The target is vertebrate large ribosomal subunit protein mL53: MAASAAQVVLKTVKSISVRFCPFESNVRATREFLYAVSSSRARSSNINCDVTVDVKHDKSEPVINIIFGDGDRLVMKGAHLTTGEMLSAFNSRCIAKNQKVEEGTKK

The starting nanobody, numbered sequentially along its chain, is: QLQLVESGGGLVQAGGSLRLSCTASGSVLDMGWFRQGPGKEREFVAVILDPGSYLYYVDSVKGRFTISRDNAKNTLYLQMNSLKSEDTAVYYCAAVDLSDTDRAYWGKGTRVTVSS

Structure prediction before any mutation:
Amino acid sequence: MAASAAQVVLKTVKSISVRFCPFESNVRATREFLYAVSSSRARSSNINCDVTVDVKHDKSEPVINIIFGDGDRLVMKGAHLTTGEMLSAFNSRCIAKNQKVEEGTKK
Amino acid sequence: QLQLVESGGGLVQAGGSLRLSCTASGSVLDMGWFRQGPGKEREFVAVILDPGSYLYYVDSVKGRFTISRDNAKNTLYLQMNSLKSEDTAVYYCAAVDLSDTDRAYWGKGTRVTVSS
Repeated sequence: MAASAAQVVLKTVKSISVRFCPFESNVRATREFLYAVSSSRARSSNINCDVTVDVKHDKSEPVINIIFGDGDRLVMKGAHLTTGEMLSAFNSRCIAKNQKVEEGTKK
Repeated sequence: QLQLVESGGGLVQAGGSLRLSCTASGSVLDMGWFRQGPGKEREFVAVILDPGSYLYYVDSVKGRFTISRDNAKNTLYLQMNSLKSEDTAVYYCAAVDLSDTDRAYWGKGTRVTVSS
């Protein structure tokens, strides 16, 4: 079962950078991921998370680069991933990192 | 066959303002503005993500340009303030076809010339 856009929480995310052009073919999954992390619900979960788009109209492969608050990095190349695969990879890391943050603040 | 018609270009002195418009003939998803300056490649300026809530700009225009969209009129706008000679370009409207989000259409462009 693919993760849904409604499950996106950006609490542990420092920045998301998306390089693609919405006006080219074969970018649907990358666009849908960008929609999910740009939604008002997602943005309100961490107003300090910087979501940026580097639009290049040169037919290069879409790339999503994510930097987490703990310094870890996730790079997703959009030519071969579905929206569900992207969200699953992203959300599972966010969940694991949020649990680590909560454990680190325990007495 | 989605058609995009830009308007609002012209000659303006540095520091001035212009408002560009782009009207789409059919239903669209994402819409955006690109520009091509003399001797340069076409470059991104701004995009608005449907449902119209999320805006992205190239760094060189942040704080000076505002992209907006009137869904009732099916029209995209670019308010350009504090114009610089570097903003001189042909400005192109682009839109994603709502019925096939892997298809995009481009306008023929509207020319903006900023004199110093």

Every structure and binding outcome here comes from prediction, and none from measurement.

The first mutant carries Y54R, replacing a binder tyrosine that rests against target Ser38. The predicted interface is about as stable as before. The arginine hydrogen-bonds to the same serine, apparently an even trade for the ring's packing. The starting design stays as the parent, the best design so far, from which the next mutant is made.

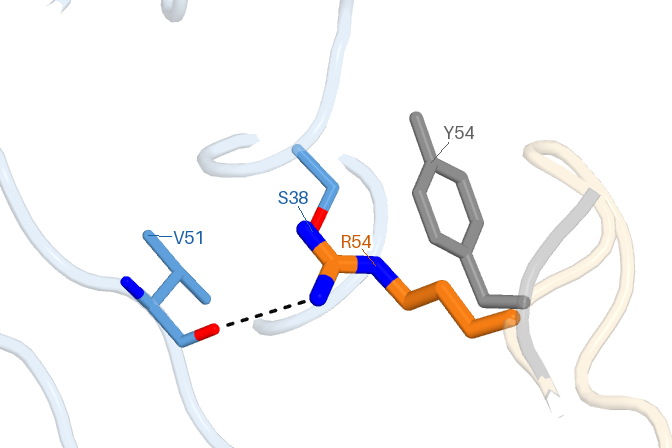
Y54R is overlaid near target Ser38 and Val51, with the old side chain gray, the new one orange and target residues blue. Throughout, dashed lines are the polar contacts of just the one model drawn; some don't hold up in repeat predictions, and the text doesn't count them.

Next come L29W, L49H and V96Q. Binder Leu29 grazes target Arg31 and Tyr35, Leu49 leans on that tyrosine, and Val96 sits against target Phe23 and Arg31. This mutant is predicted to lose much of its affinity. It has no reliable pose to inspect. Polar groups in two hydrophobic contacts could be the cause, but so could the bulky tryptophan.

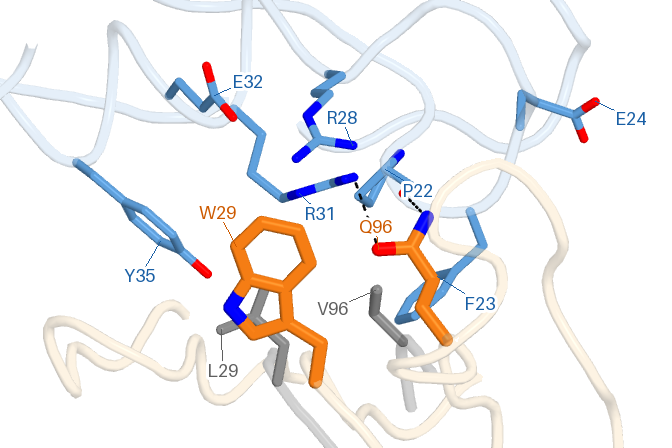
V96Q and L29W are shown with target Phe23, Arg31 and Tyr35.

A95F enlarges a binder alanine that only brushes target Phe23. The complex is expected to form about as readily as the parent's. The phenylalanine also makes only marginal contact, so its extra bulk probably lies outside the interface.

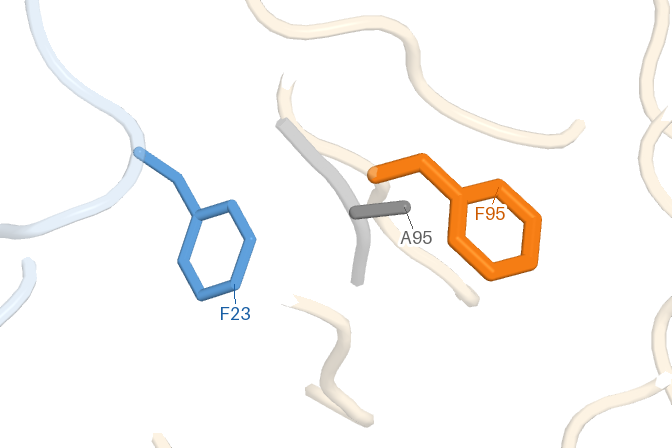
A95F is shown beside target Phe23.

D50E, Y54K and A104S alter, respectively, a backbone hydrogen-bond partner of target Tyr35 and residues lying against target Ser38 and Phe23. The result is modelled as about as tight a binder as the parent. The first bond survives, and the lysine and serine bond to the target backbone at Ser38 and Phe23. However, the lysine approaches positively charged target Arg43, and binder Asp102 loses its bond to target Asn26, which may cancel the gains.

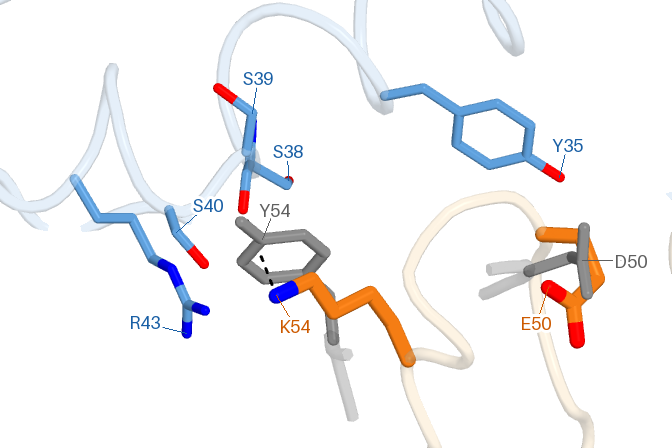
Y54K and D50E appear with target Tyr35, Ser38 and Arg43.

L29E, Y54D and Y56H replace the peripheral leucine and the tyrosines contacting target Ser38 and Val53. The computed interface is about as stable as the parent's. The glutamate settles against target Tyr35 and the histidine spans target Val53 and Val55, while the aspartate finds no lasting partner. These positions seem tolerant of polar side chains.

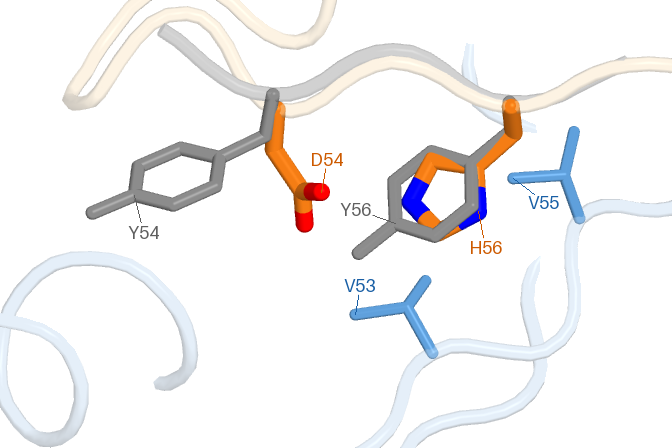
Y56H and Y54D are overlaid near target Val53 and Val55.

L29S, D50H and T101S change that leucine again, plus two binder residues with backbone hydrogen bonds to target Tyr35 and Arg31. This mutant is predicted to roughly keep the parent's affinity. Both bonds persist, presumably because main-chain bonds depend little on the side chain.

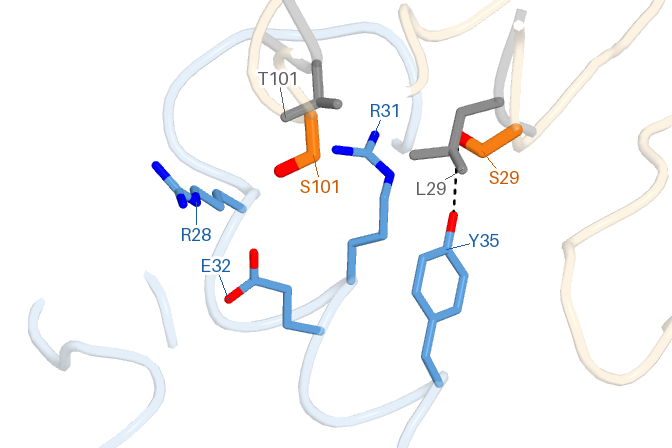
T101S and L29S appear with target Arg31 and Tyr35.

L29I and D50E revisit two of those sites, while D102R reverses the charge of the aspartate bonded to the backbone of target Asn26. The complex is expected to form less readily. The arginine lies against target Ser25 instead, the isoleucine has no stable contact, and binder Asp30 slips off target Phe23. Since Glu50 is tolerated in an earlier mutant, a positive charge near target Arg28 is a reasonable suspect, though it is not tested alone.

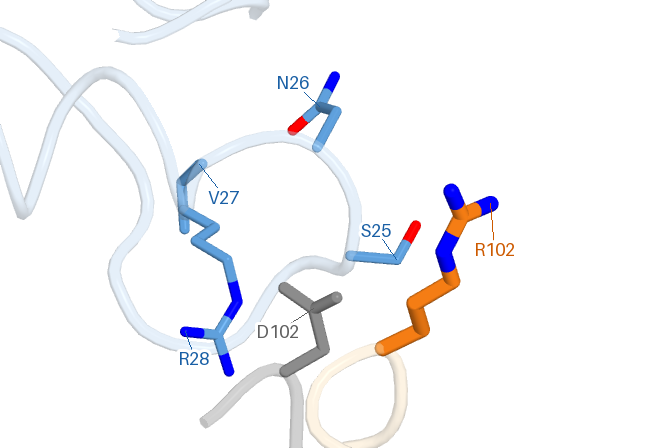
D102R is shown along target Ser25 to Arg28.

G32W puts a tryptophan where a binder glycine just reaches target Phe23. The modelled binder is far looser than the parent, and no trustworthy pose emerges. Glycine probably leaves room for the target's ring among binder Phe34, Val47, Ala94 and Val96, and tryptophan would fill that space.

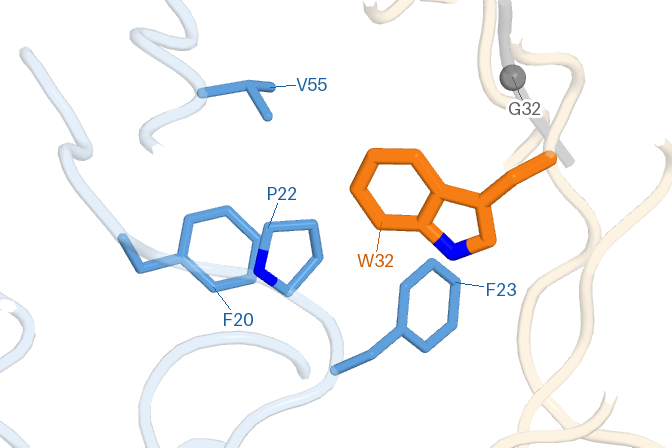
G32W is shown with target Phe20, Pro22, Phe23 and Val55.

D50M, A95V and T101E affect the backbone partners of target Tyr35 and Arg31 and the alanine near target Phe23. Predicted interface stability hardly changes. The methionine trades a hydrogen bond for packing against the tyrosine. The glutamate forms a salt bridge with target Arg28 but also nears target Glu32, so attraction and repulsion may balance.

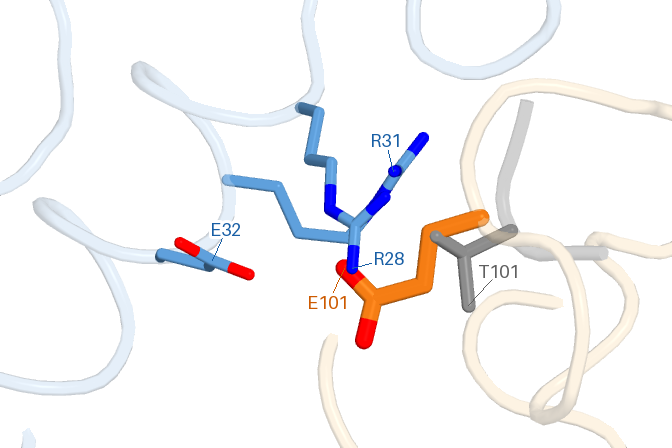
T101E appears among target Arg28, Arg31 and Glu32.

Still on the starting design, P51A and G52N change two residues with no consistent target contact, and Y54K replaces the tyrosine on target Ser38. This mutant is predicted to gain affinity and becomes the parent. Binder Ala51 nestles against target Leu34 and Tyr35, and binder Leu49 reaches target Val53, although some hydrogen bonds disappear. The asparagine and lysine scarcely touch the target. Removing proline may let the loop fit the target helix better, but the three substitutions share the credit.

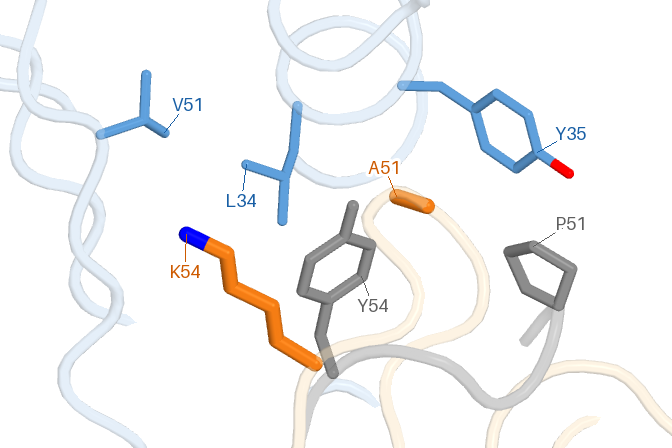
Y54K and P51A are overlaid near target Leu34, Tyr35 and Val51.

G32F, Y56F and A95Q replace the two small residues skimming target Phe23 and the tyrosine on target Val53. The predicted interface is far less stable, with no dependable pose. Given the G32W result, crowding at binder position 32 is the likeliest explanation.

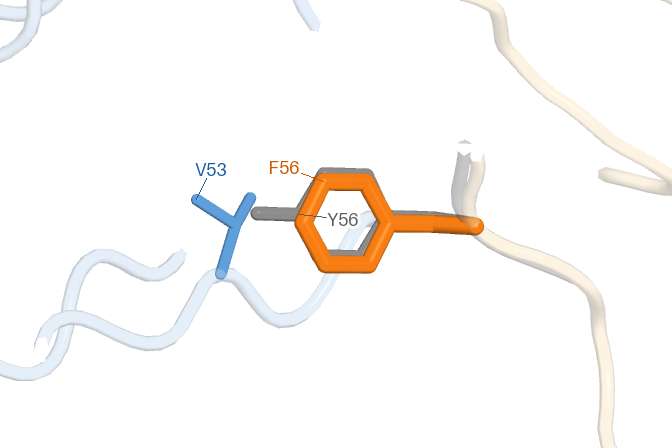
Y56F is superimposed on the parent's pose beside target Val53.

D30I removes a binder aspartate that touches target Pro22 and Phe23 and forms a salt bridge with target Arg31. The mutant is expected to lose affinity. Isoleucine keeps the packing but cannot pair with the arginine, and binder Leu49, Asp50 and Ala51 each lose a contact too. The salt bridge may therefore help seat the neighboring loop as well.

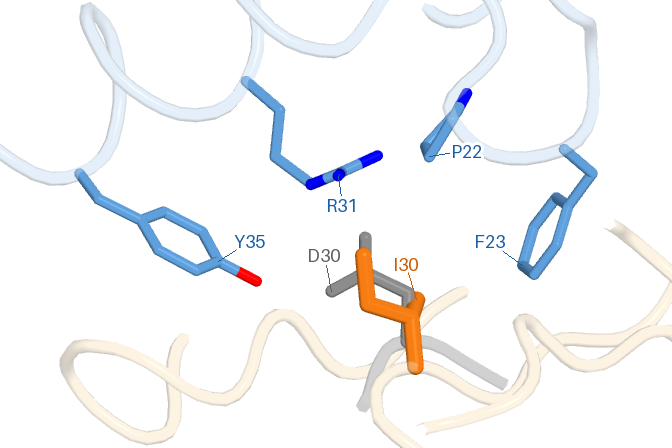
D30I is shown with target Pro22, Phe23 and Arg31.

A104T changes another binder alanine lying against target Phe23. The complex is predicted to form more readily, and this mutant becomes the parent. Threonine keeps the packing and hydrogen-bonds to that residue's backbone, a double role that likely suits its methyl and hydroxyl groups. Other contacts shift, with some lost and new ones made to target Phe20 and Val55. Serine makes the same bond earlier without a net gain, so either the methyl matters or the accompanying substitutions mask the benefit.

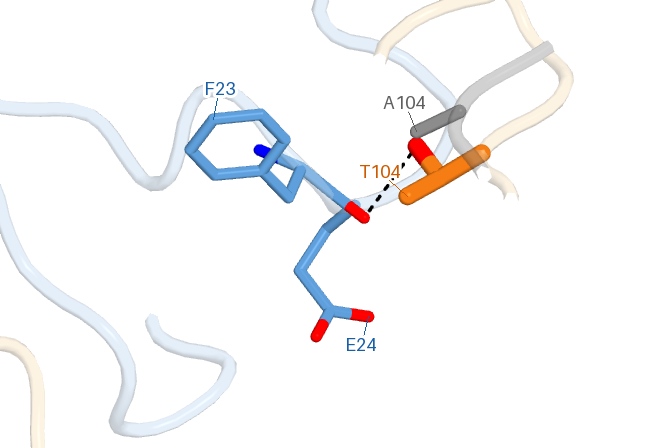
A104T appears beside target Phe23 and Glu24.

G32N, A51L and D102E alter the glycine by target Phe23, the alanine on target Leu34 and Tyr35, and an aspartate now paired with target Arg28. The result is computed to bind far more loosely than the parent. Without a credible pose the cause is uncertain: even asparagine may be too large at position 32, and leucine may crowd the helix.

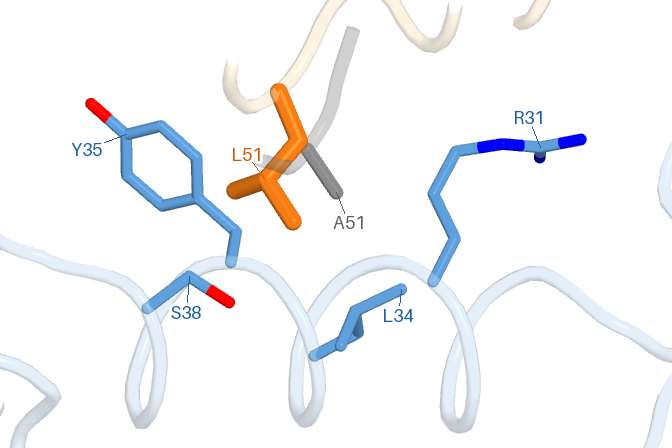
A51L is superimposed on the parent's pose near target Leu34 and Tyr35.

Y56F, A94Y and D102E change the binder's contacts with target Val53 and Val55, Phe23, and Arg28, respectively. The modelled interface is far less stable, again with no convincing pose. Tyrosine plausibly blocks the space for target Phe23. The other two substitutions are chemically milder, but neither is tested alone.

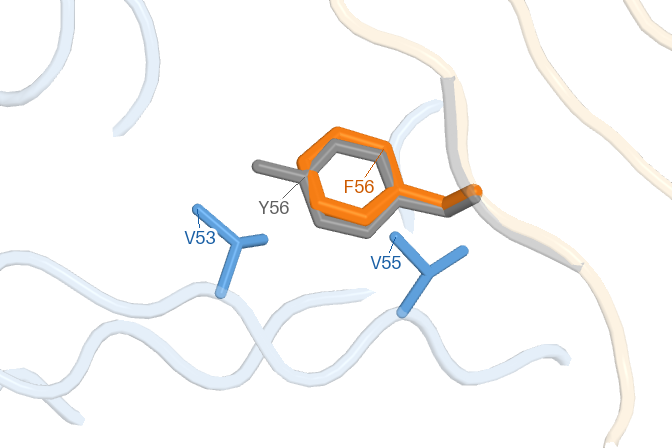
Y56F is superimposed on the parent's pose near target Val53 and Val55.

S53G, T101G and D102I replace a serine with no regular partner, the threonine bonded through the backbone to target Arg31, and the aspartate paired with target Arg28. This mutant is predicted to gain affinity and becomes the parent. Binder Gly53 stays uninvolved, Gly101 keeps the backbone bond, and Ile102 lies against target Ser25 and Arg28. Binder Asp100 swaps its own salt bridge with that arginine for a backbone bond. A more flexible loop with nonpolar packing may fit better here, though the contributions cannot be separated.

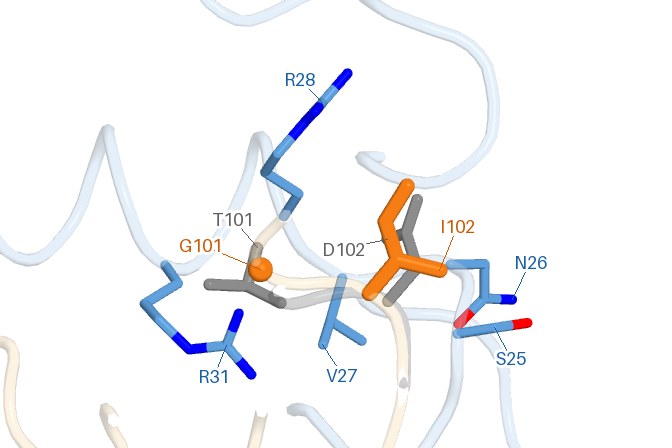
D102I and T101G appear with target Ser25, Arg28 and Arg31.

I102D, R103K and T104A exchange the isoleucine on target Ser25 and Arg28, an arginine without a stable contact, and the threonine holding target Phe23. The complex is expected to form less readily. The aspartate gains a salt bridge to target Arg28 and hydrogen bonds to the nearby backbone, while the alanine loses the bond to target Phe23. Undoing A104T probably explains at least part of the decline, and the added polar contacts do not make up for it.

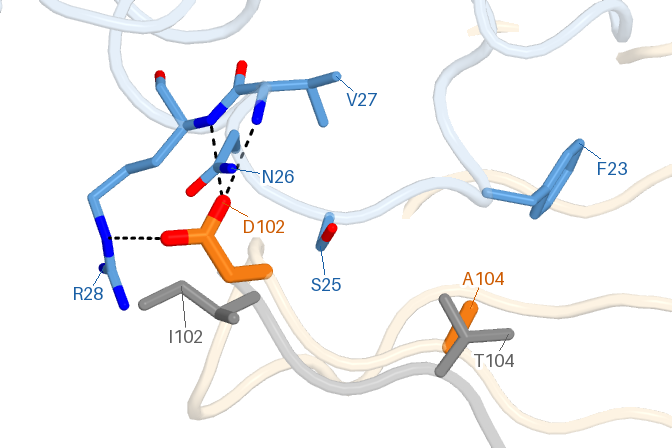
I102D and T104A appear with target Phe23, Val27 and Arg28.

The best design carries P51A, G52N, S53G, Y54K, T101G, D102I and A104T. It has a confidently modelled interface and is predicted to bind far better than the starting nanobody.

Its sequence is: QLQLVESGGGLVQAGGSLRLSCTASGSVLDMGWFRQGPGKEREFVAVILDANGKLYYVDSVKGRFTISRDNAKNTLYLQMNSLKSEDTAVYYCAAVDLSDGIRTYWGKGTRVTVSS

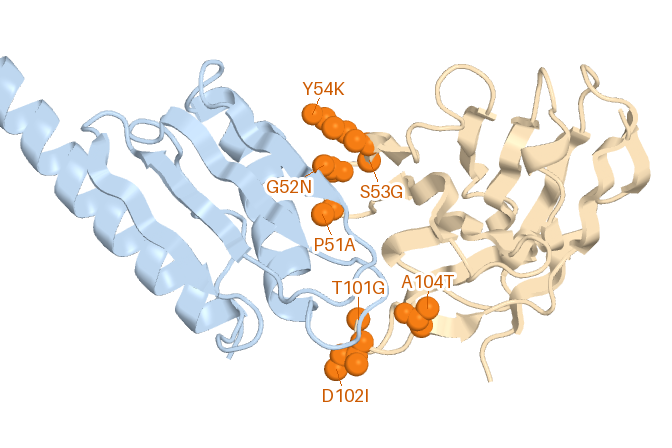
The whole final complex shows the target in pale blue, the binder in pale orange and the substituted side chains as orange spheres.

For this target, the predictions favor a roomy hydrophobic pocket around its Phe23, lined by binder Phe34, Val47, Ala94 and Val96, with Gly32 leaving space and Thr104 bonding to the target backbone. They also favor binder Asp30 paired with target Arg31, and binder Leu49 and Tyr56 covering the target strands around Val53. With less certainty, since the substitutions arrive in groups, they favor a small nonpolar residue at binder position 51 against target Leu34 and Tyr35, and a hydrophobic one at 102 against target Ser25 and Arg28.

Binder positions 29, 50, 54, 95 and 101 appear fairly permissive. The predictions argue against enlarging binder Gly32 or removing the charge at 30 and, more tentatively, against bulk at 51 or 94, polar residues at 49 or 96, and a positive charge at 102.